# Redesigning a minibinder against RuvC

The target was the bacterial crossover junction endodeoxyribonuclease RuvC.

Target sequence: MTNKKKQPPSIDTQKNYRFMVGFDPSLSGTGYAVLDTFYKMPRIAEMGVVKGRTKTWPAGTPYQIKLALIQAKAKELRAKYDPIFPIVFLERGHTGPFNNDTQAVFRARGALESELVGNYIQEYPPSQVKKAITGNGSAEKEEVAEHLAEIFGISLDHFETFDVSDALGVVYTGYLEHVKKGEK

Starting binder sequence: MDEFMKAYKAYNKMDYEYQSAVAEAYLKLLEGGKSDPEQKKKLEEMKKELDKLHDKWHKAYEKRLDQ

Co-folded model of the target and the binder:
Amino acid sequence: MTNKKKQPPSIDTQKNYRFMVGFDPSLSGTGYAVLDTFYKMPRIAEMGVVKGRTKTWPAGTPYQIKLALIQAKAKELRAKYDPIFPIVFLERGHTGPFNNDTQAVFRARGALESELVGNYIQEYPPSQVKKAITGNGSAEKEEVAEHLAEIFGISLDHFETFDVSDALGVVYTGYLEHVKKGEK
Amino acid sequence: MDEFMKAYKAYNKMDYEYQSAVAEAYLKLLEGGKSDPEQKKKLEEMKKELDKLHDKWHKAYEKRLDQ
Repeated sequence: MTNKKKQPPSIDTQKNYRFMVGFDPSLSGTGYAVLDTFYKMPRIAEMGVVKGRTKTWPAGTPYQIKLALIQAKAKELRAKYDPIFPIVFLERGHTGPFNNDTQAVFRARGALESELVGNYIQEYPPSQVKKAITGNGSAEKEEVAEHLAEIFGISLDHFETFDVSDALGVVYTGYLEHVKKGEK
Repeated sequence: MDEFMKAYKAYNKMDYEYQSAVAEAYLKLLEGGKSDPEQKKKLEEMKKELDKLHDKWHKAYEKRLDQ
């Protein structure tokens, strides 16, 4: 007898969830973005980056403090935009085997996810985000950012780094899948 | 530089200052220090200012979209 796949939690898309949240986890810069879906075309409620540098450590903030800053931002956003859409969207990090860069990404992701207890988490690989935004799963980050700037009515200069545009891209992908698709 | 971009840059600069102040507070805790009520009060004041700058940026953004 074949085992049925575990069904994902049901989301009542007819509820008036106004805000959606996305992150691009990284120790060098964790991007975050919040969409306001009150409008027919969603608007940016907030966006930015948890930086890997601070005034005390312009060359790089200590590892444990970087993790604490990521957790603090996640906690802040959940408090500020309550209630949010039950799914929080993350870009899937690099999945290469056994290297320091991979472990750093997963540690940043672990710190973030520990503050998201009570939300479901959906990951998108970078290629899915790129395809949703540009139609090309292999698009360069510059092209993706340009499309997002046009979509949301901002200048490309508002993206301080690609960490921000990646976070906006992942939450917009979630919006397209869970909200736009449900509108028929 | 227009009002929309000027407001965003002011917000972004304050956000960096706020994150740096939060990092300093965590440094004290990592070094086994006690919670500092004056530092906590300063952080709350900086967060209120950051929220005001965000609101200013966001209002300029929405006005631009409504045109």

Every structure and every effect on binding that we will look at was computed by a model, not measured.

## 1. L65E and D66E

Let's begin on the binder's second helix, where L65E and D66E together ranked worse than the starting design, our first parent. E65 still lay against the target's R43, as leucine had, but E66 lost the salt bridge that aspartate had made with that arginine. The longer acid may have been poorly placed, or position 65 may have disliked a charge. We kept the parent.

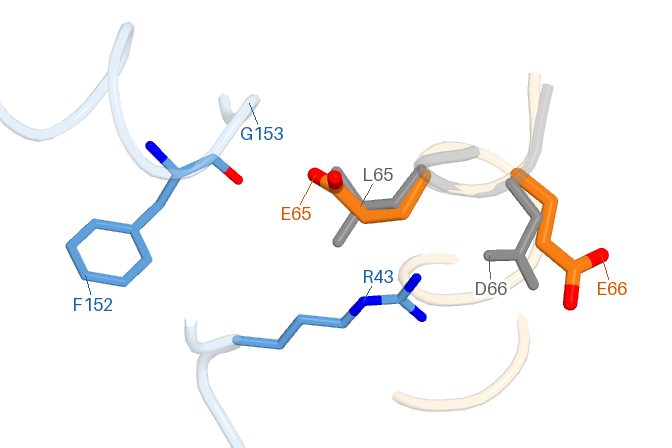
L65E and D66E beside the target's R43, F152 and G153, with old side chains in gray, new ones in orange and target residues in blue. Each close-up shows one of several predicted models, with close polar atoms joined by dashes; the text counts only contacts that most of the models share.

## 2. M5Q and D51W

With M5Q and D51W, the ranking hardly moved. On the first helix, Q5 kept methionine's contact with the target's H158 but let go of D157. On the second, W51 traded a salt bridge with the target's K80 for packing against it, and removed a negative charge near E76. Those effects may have offset each other, and neither replacement was kept.

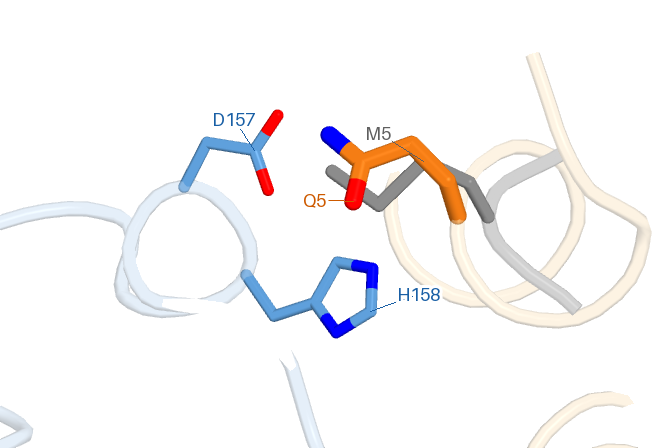
M5Q near the target's D157 and H158.

## 3. D15N and S20T

Next came D15N and S20T on the first helix, and the variant ranked level with the parent. Neutral N15 gave up a salt bridge to the target's K73 and hydrogen-bonded to Y32 instead. T20, like serine a small residue with a hydroxyl, preserved the packing on the target's T54 and K55 and the bond to K55's backbone. The parent stayed.

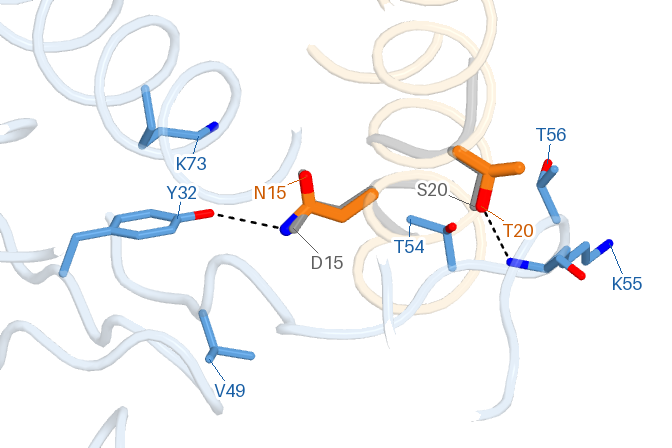
S20T and D15N among the target's Y32, T54, K55 and K73.

## 4. Q19M and S20Y

Predicted affinity decreased with Q19M and S20Y. The binder's Q19 had hydrogen-bonded to the backbone of the target's V49 and K51, whereas methionine, lacking an amide, only rested against V50. Y20 reached the target's R53 backbone, T54 and W57, but the binder's 16, 17 and 20 all lost hold of K55. Either the missing amide or the bulky ring could have been responsible, and both were discarded.

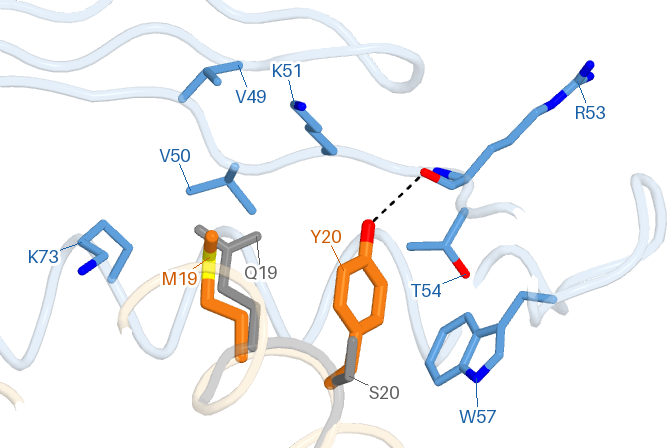
Q19M and S20Y alongside the target's V49, V50, K51, R53, T54 and W57.

## 5. Y16S and K47M

Pairing Y16S with K47M left predicted affinity about the same. The binder's Y16 had spread across the target's K51, T54 and K55, while serine made just a hydrogen bond to K51. On the second helix, M47 abandoned lysine's salt bridge with the target's E76, but also removed a positive charge near K80. These contacts seemed dispensable, though the variant was not adopted.

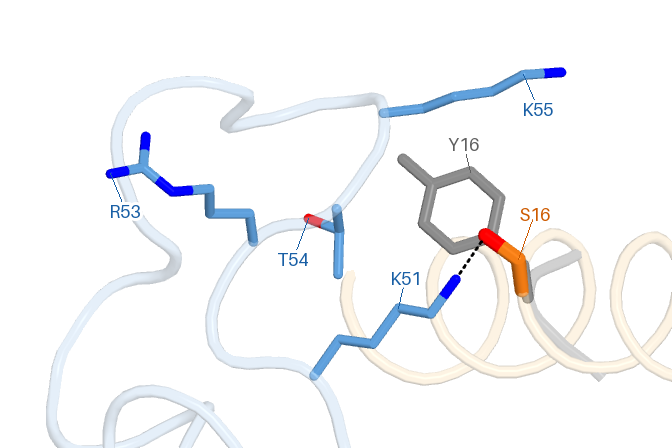
Y16S facing the target's K51, T54 and K55.

## 6. E17K and A23L

The variant carrying E17K and A23L ranked much like the parent. Reversing the charge at binder position 17 broke its salt bridge with the target's K55. The larger L23 stayed on the target's L69 and exchanged T54 for W57, a suitable hydrophobic partner. Perhaps that compensated, or perhaps the bridge mattered little. We stayed with the parent.

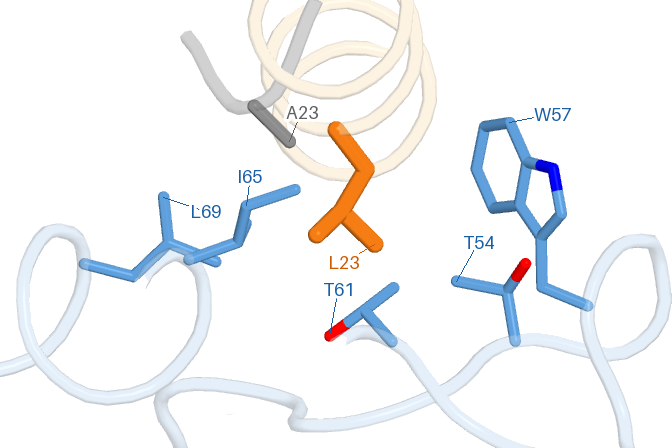
A23L among the target's T54, W57, I65 and L69.

## 7. E17D and Y61L

E17D with Y61L ranked far lower and was dropped. The model could not place this binder reliably, so we can reason only from the old contacts. On the second helix, Y61 had nestled against the target's R43, I44 and I154 and hydrogen-bonded to the backbone of I44 and F152. Leucine has neither its ring nor its hydroxyl. Since the binder had just tolerated losing E17's bridge to the target's K55, Y61L was the likelier cause.

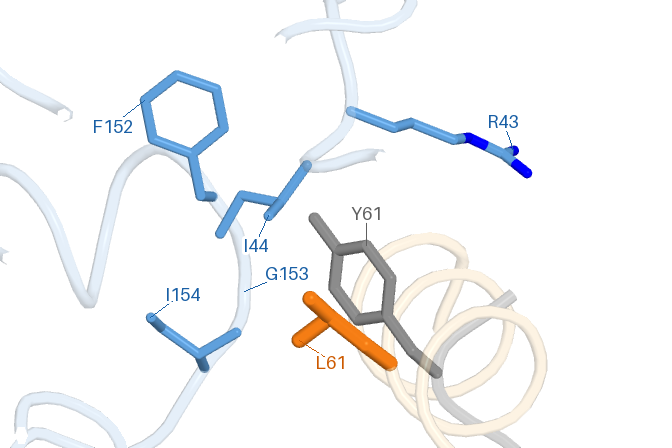
Y61L near the target's R43, I44, F152 and I154, with the variant laid onto the earlier design's pose.

## 8. W57L and L65D

On the binder's second helix, W57L and L65D brought a large decrease in predicted affinity, leaving no trustworthy arrangement of the complex. The binder's W57 had only grazed the target's I44 and A45, though it might have supported the binder's own fold. L65 had packed against the target's R43, and this was again a lower-ranking variant with an acid there. We could not separate the two effects, and kept neither replacement.

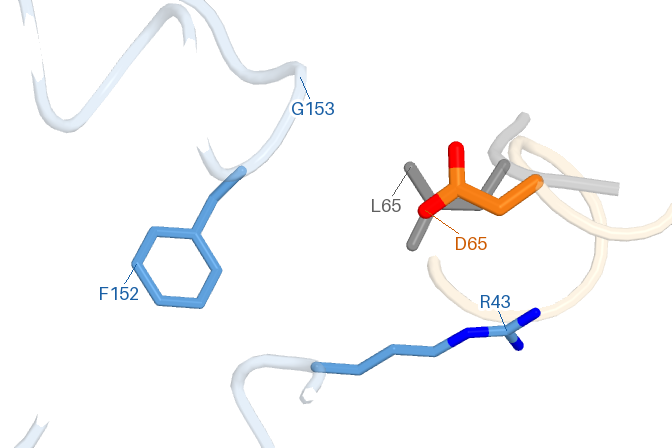
L65D beside the target's R43, F152 and G153.

## 9. Y8T and Y18N

Y8T and Y18N, both on the first helix, ranked much worse, with the binder's placement left uncertain. Y8 had leaned on the target's H158 and hydrogen-bonded to its backbone, which a short threonine would probably struggle to reach. The binder's Y18 had scarcely met the target's E76. That pointed toward position 8, although removing two large rings might also have unsettled the helix. The parent stood.

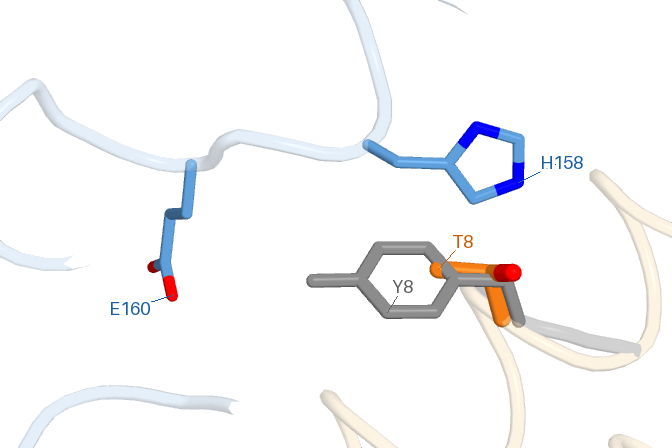
Y8T near the target's H158 and E160, with the variant laid onto the earlier design's pose.

## 10. L30M and E62R

With L30M and E62R, predicted affinity decreased sharply, and the pair was set aside. M30 lost leucine's packing on the target's Q64 and I65, R62 lost glutamate's hydrogen bond to Y39, and the binder's E24 came away from the target's T56. One possibility is that a new positive charge was repelled by the target's nearby R43, but the variant did not isolate that effect.

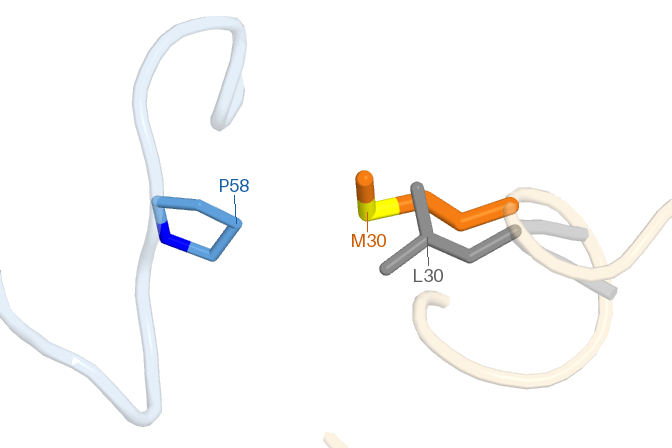
L30M and the target's P58, with the old binder laid onto the new pose.

## 11. N12S and Y16E

N12S and Y16E made no real difference to the ranking. Binder position 12 only brushed the target's E160, before and after. E16 exchanged tyrosine's broad contact for a salt bridge with the target's K51, while the binder's E17 and S20 lost their bonds to K55. An acid suits this lysine-rich stretch, but it gave no net gain here, so the parent remained.

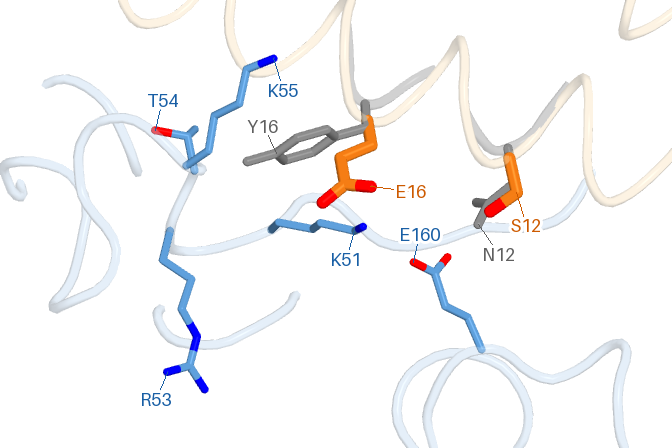
Y16E and N12S with the target's K51, T54, K55 and E160.

## 12. H54W and E62Y

Two aromatic replacements on the second helix, H54W and E62Y, also ranked about even with the parent. W54 kept the packing on the target's E46 but lost histidine's hydrogen bonds to K80 and the A45 backbone, which the binder's H58 now engaged instead. Y62 lay against the target's Y39 and R43 and bonded to D36. Position 62 evidently did not need an acid, though neither replacement went forward.

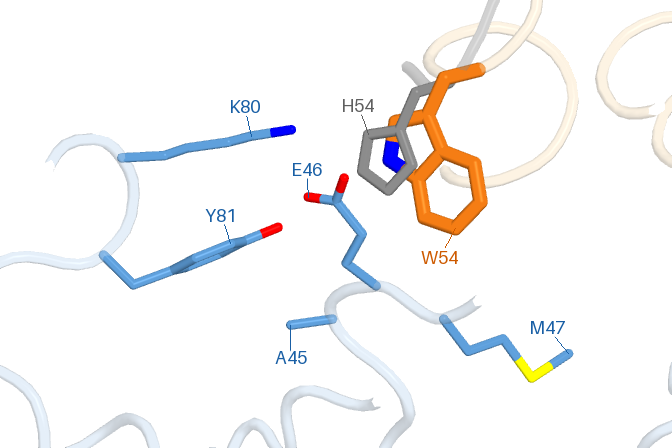
H54W near the target's A45, E46 and K80.

## 13. V22I and L65V

Predicted affinity held steady with V22I and L65V. The binder's I22 touched the target's L69 just as valine had, and V65 took over leucine's contact with R43. Notice that a smaller hydrophobic residue was accepted at 65, whereas both variants with acids had ranked lower. The parent was unchanged.

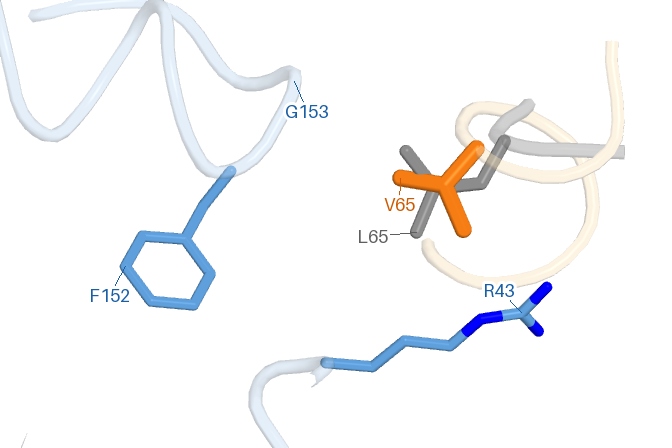
L65V beside the target's R43, F152 and G153.

## 14. F4Y and V22Q

F4Y and V22Q, on the first helix, ranked higher. Y4 retained phenylalanine's packing on the target's I154 and H158 and added hydrogen bonds to H158 and the S155 backbone. Q22 stayed against the target's L69. Elsewhere, the binder's W57 reached the target's H158, and E62 formed a salt bridge with R43. The added hydroxyl offered a plausible explanation, though it was never tested alone. This variant became the parent.

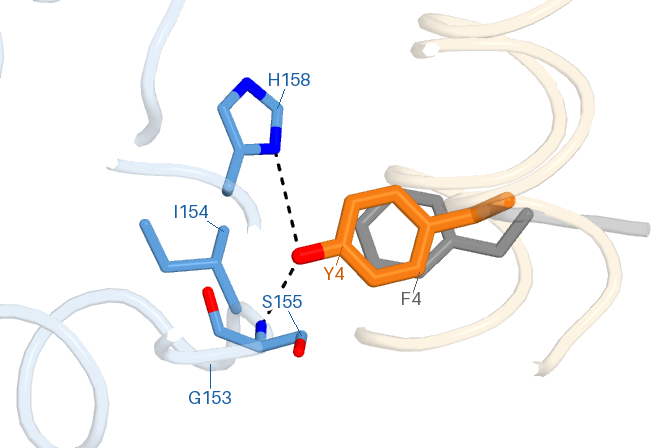
F4Y among the target's I154, S155 and H158.

## 15. Y16E and Y26F

Against that new parent, Y16E and Y26F ranked about the same. The binder's E16 held only the target's K51, giving up tyrosine's contacts with T54 and K55. F26 covered the target's I65, A68 and L69 as before and also touched A72. On this hydrophobic helix face, the ring seemed to serve without a hydroxyl. Neither replacement was retained.

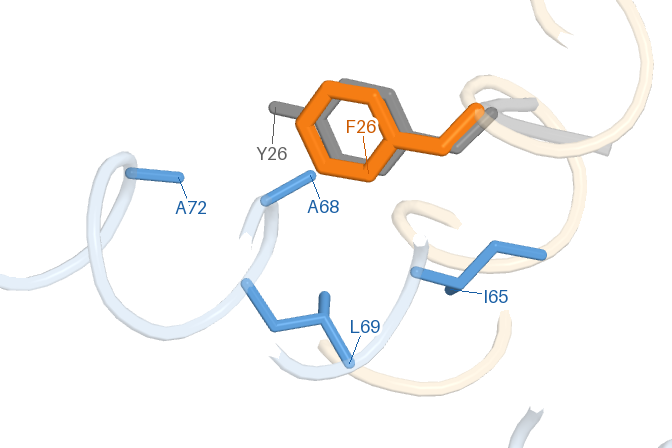
Y26F against the target's I65, A68, L69 and A72.

## 16. Y8R and L30H

Predicted affinity increased with Y8R and L30H. The parent's Y8 had simply packed on the target's H158, while R8 packed on both M47 and H158 and hydrogen-bonded to their backbones. Arginine's long reach and hydrogen-bond donors plausibly suited that gap. H30 shifted from the target's Q64 and I65 to P62, and the binder's Y4 lost its contact with I154 and its bond to H158. The credit belonged to the pair, and both joined the parent.

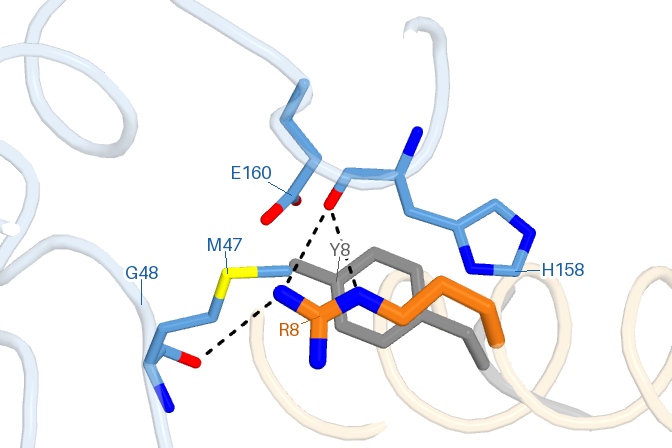
Y8R with the target's M47, G48, H158 and E160.

## 17. H54V and Y61F

H54V with Y61F ranked far below the updated parent, and no dependable binding arrangement emerged. The binder's H54 had packed on the target's E46 and bonded to the A45 backbone. F61 kept a ring but lacked the hydroxyl for bonding to the backbone of the target's I44 and F152. Because tryptophan had been tolerated at 54, suspicion fell again on Y61, although the small valine could also have hurt. Both were dropped.

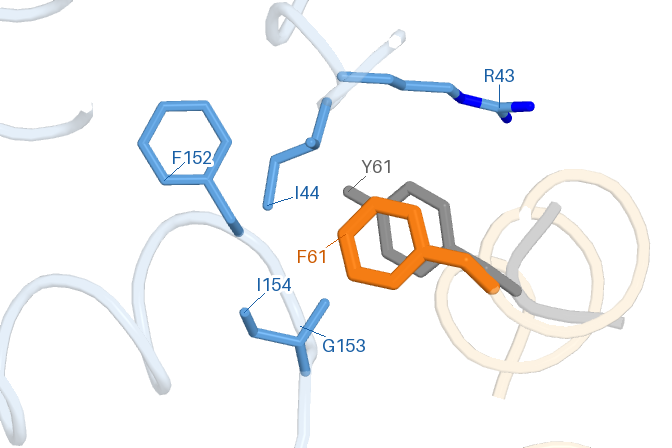
Y61F near the target's I44, F152 and I154, with the variant laid onto the earlier design's pose.

## 18. A23G and Y26F

A23G and Y26F left the ranking essentially unchanged. Without alanine's methyl group, binder position 23 only skimmed the target's W57, while F26 preserved the packing on I65, A68 and L69. The binder's Q19 gained contacts with the target's K51 and W57, perhaps making up for the loss. We kept the parent.

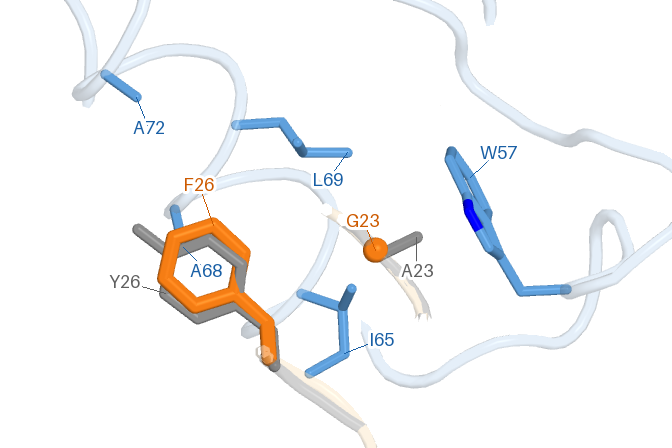
Y26F and A23G near the target's W57, I65, A68 and L69.

## What this target wants from a binder

The best design overall was variant 16, which carried F4Y, Y8R, V22Q and L30H. It ranked better than the start, with a confidently predicted interface.

Final binder sequence: MDEYMKARKAYNKMDYEYQSAQAEAYLKLHEGGKSDPEQKKKLEEMKKELDKLHDKWHKAYEKRLDQ

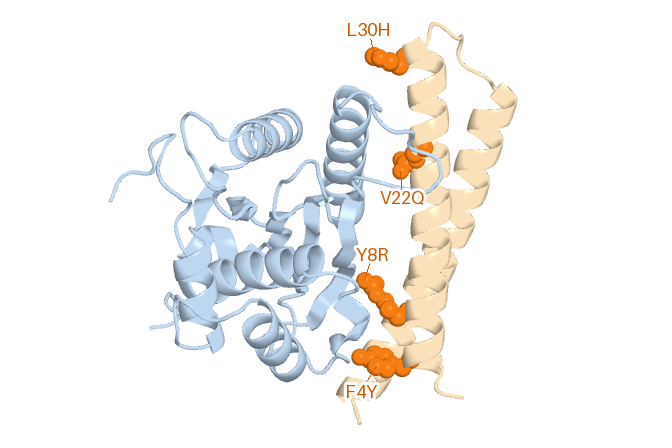
The whole final complex, with the target in pale blue, the binder in pale orange and side chains that differ from the start as orange spheres.

So what did the predictions favor, bearing in mind that replacements always came in pairs? On the binder's first helix, they favored long side chains able to pack and hydrogen-bond around the target's M47, S155 and H158: tyrosine at 4 and arginine at 8. Further along, the preferred pattern was glutamine at 19 for the target's V49 and K51 backbone, a small residue at 20, and an aromatic ring at 26 over I65, A68 and L69. Binder positions 16, 17, 22 and 23 were more forgiving.

On the second helix, the predictions favored keeping Y61, with its ring on the target's I44 and I154 and its hydroxyl available to the backbone. They also favored histidine or tryptophan at 54 against the target's E46, and a hydrophobic residue at 65 with aspartate at 66 against R43. The changes to avoid, judging from the lower-ranking pairs, were replacing the binder's Y61, shrinking 8, 54 or 57, combining methionine at 19 with a bulky 20, and placing arginine at 62 or an acid at 65.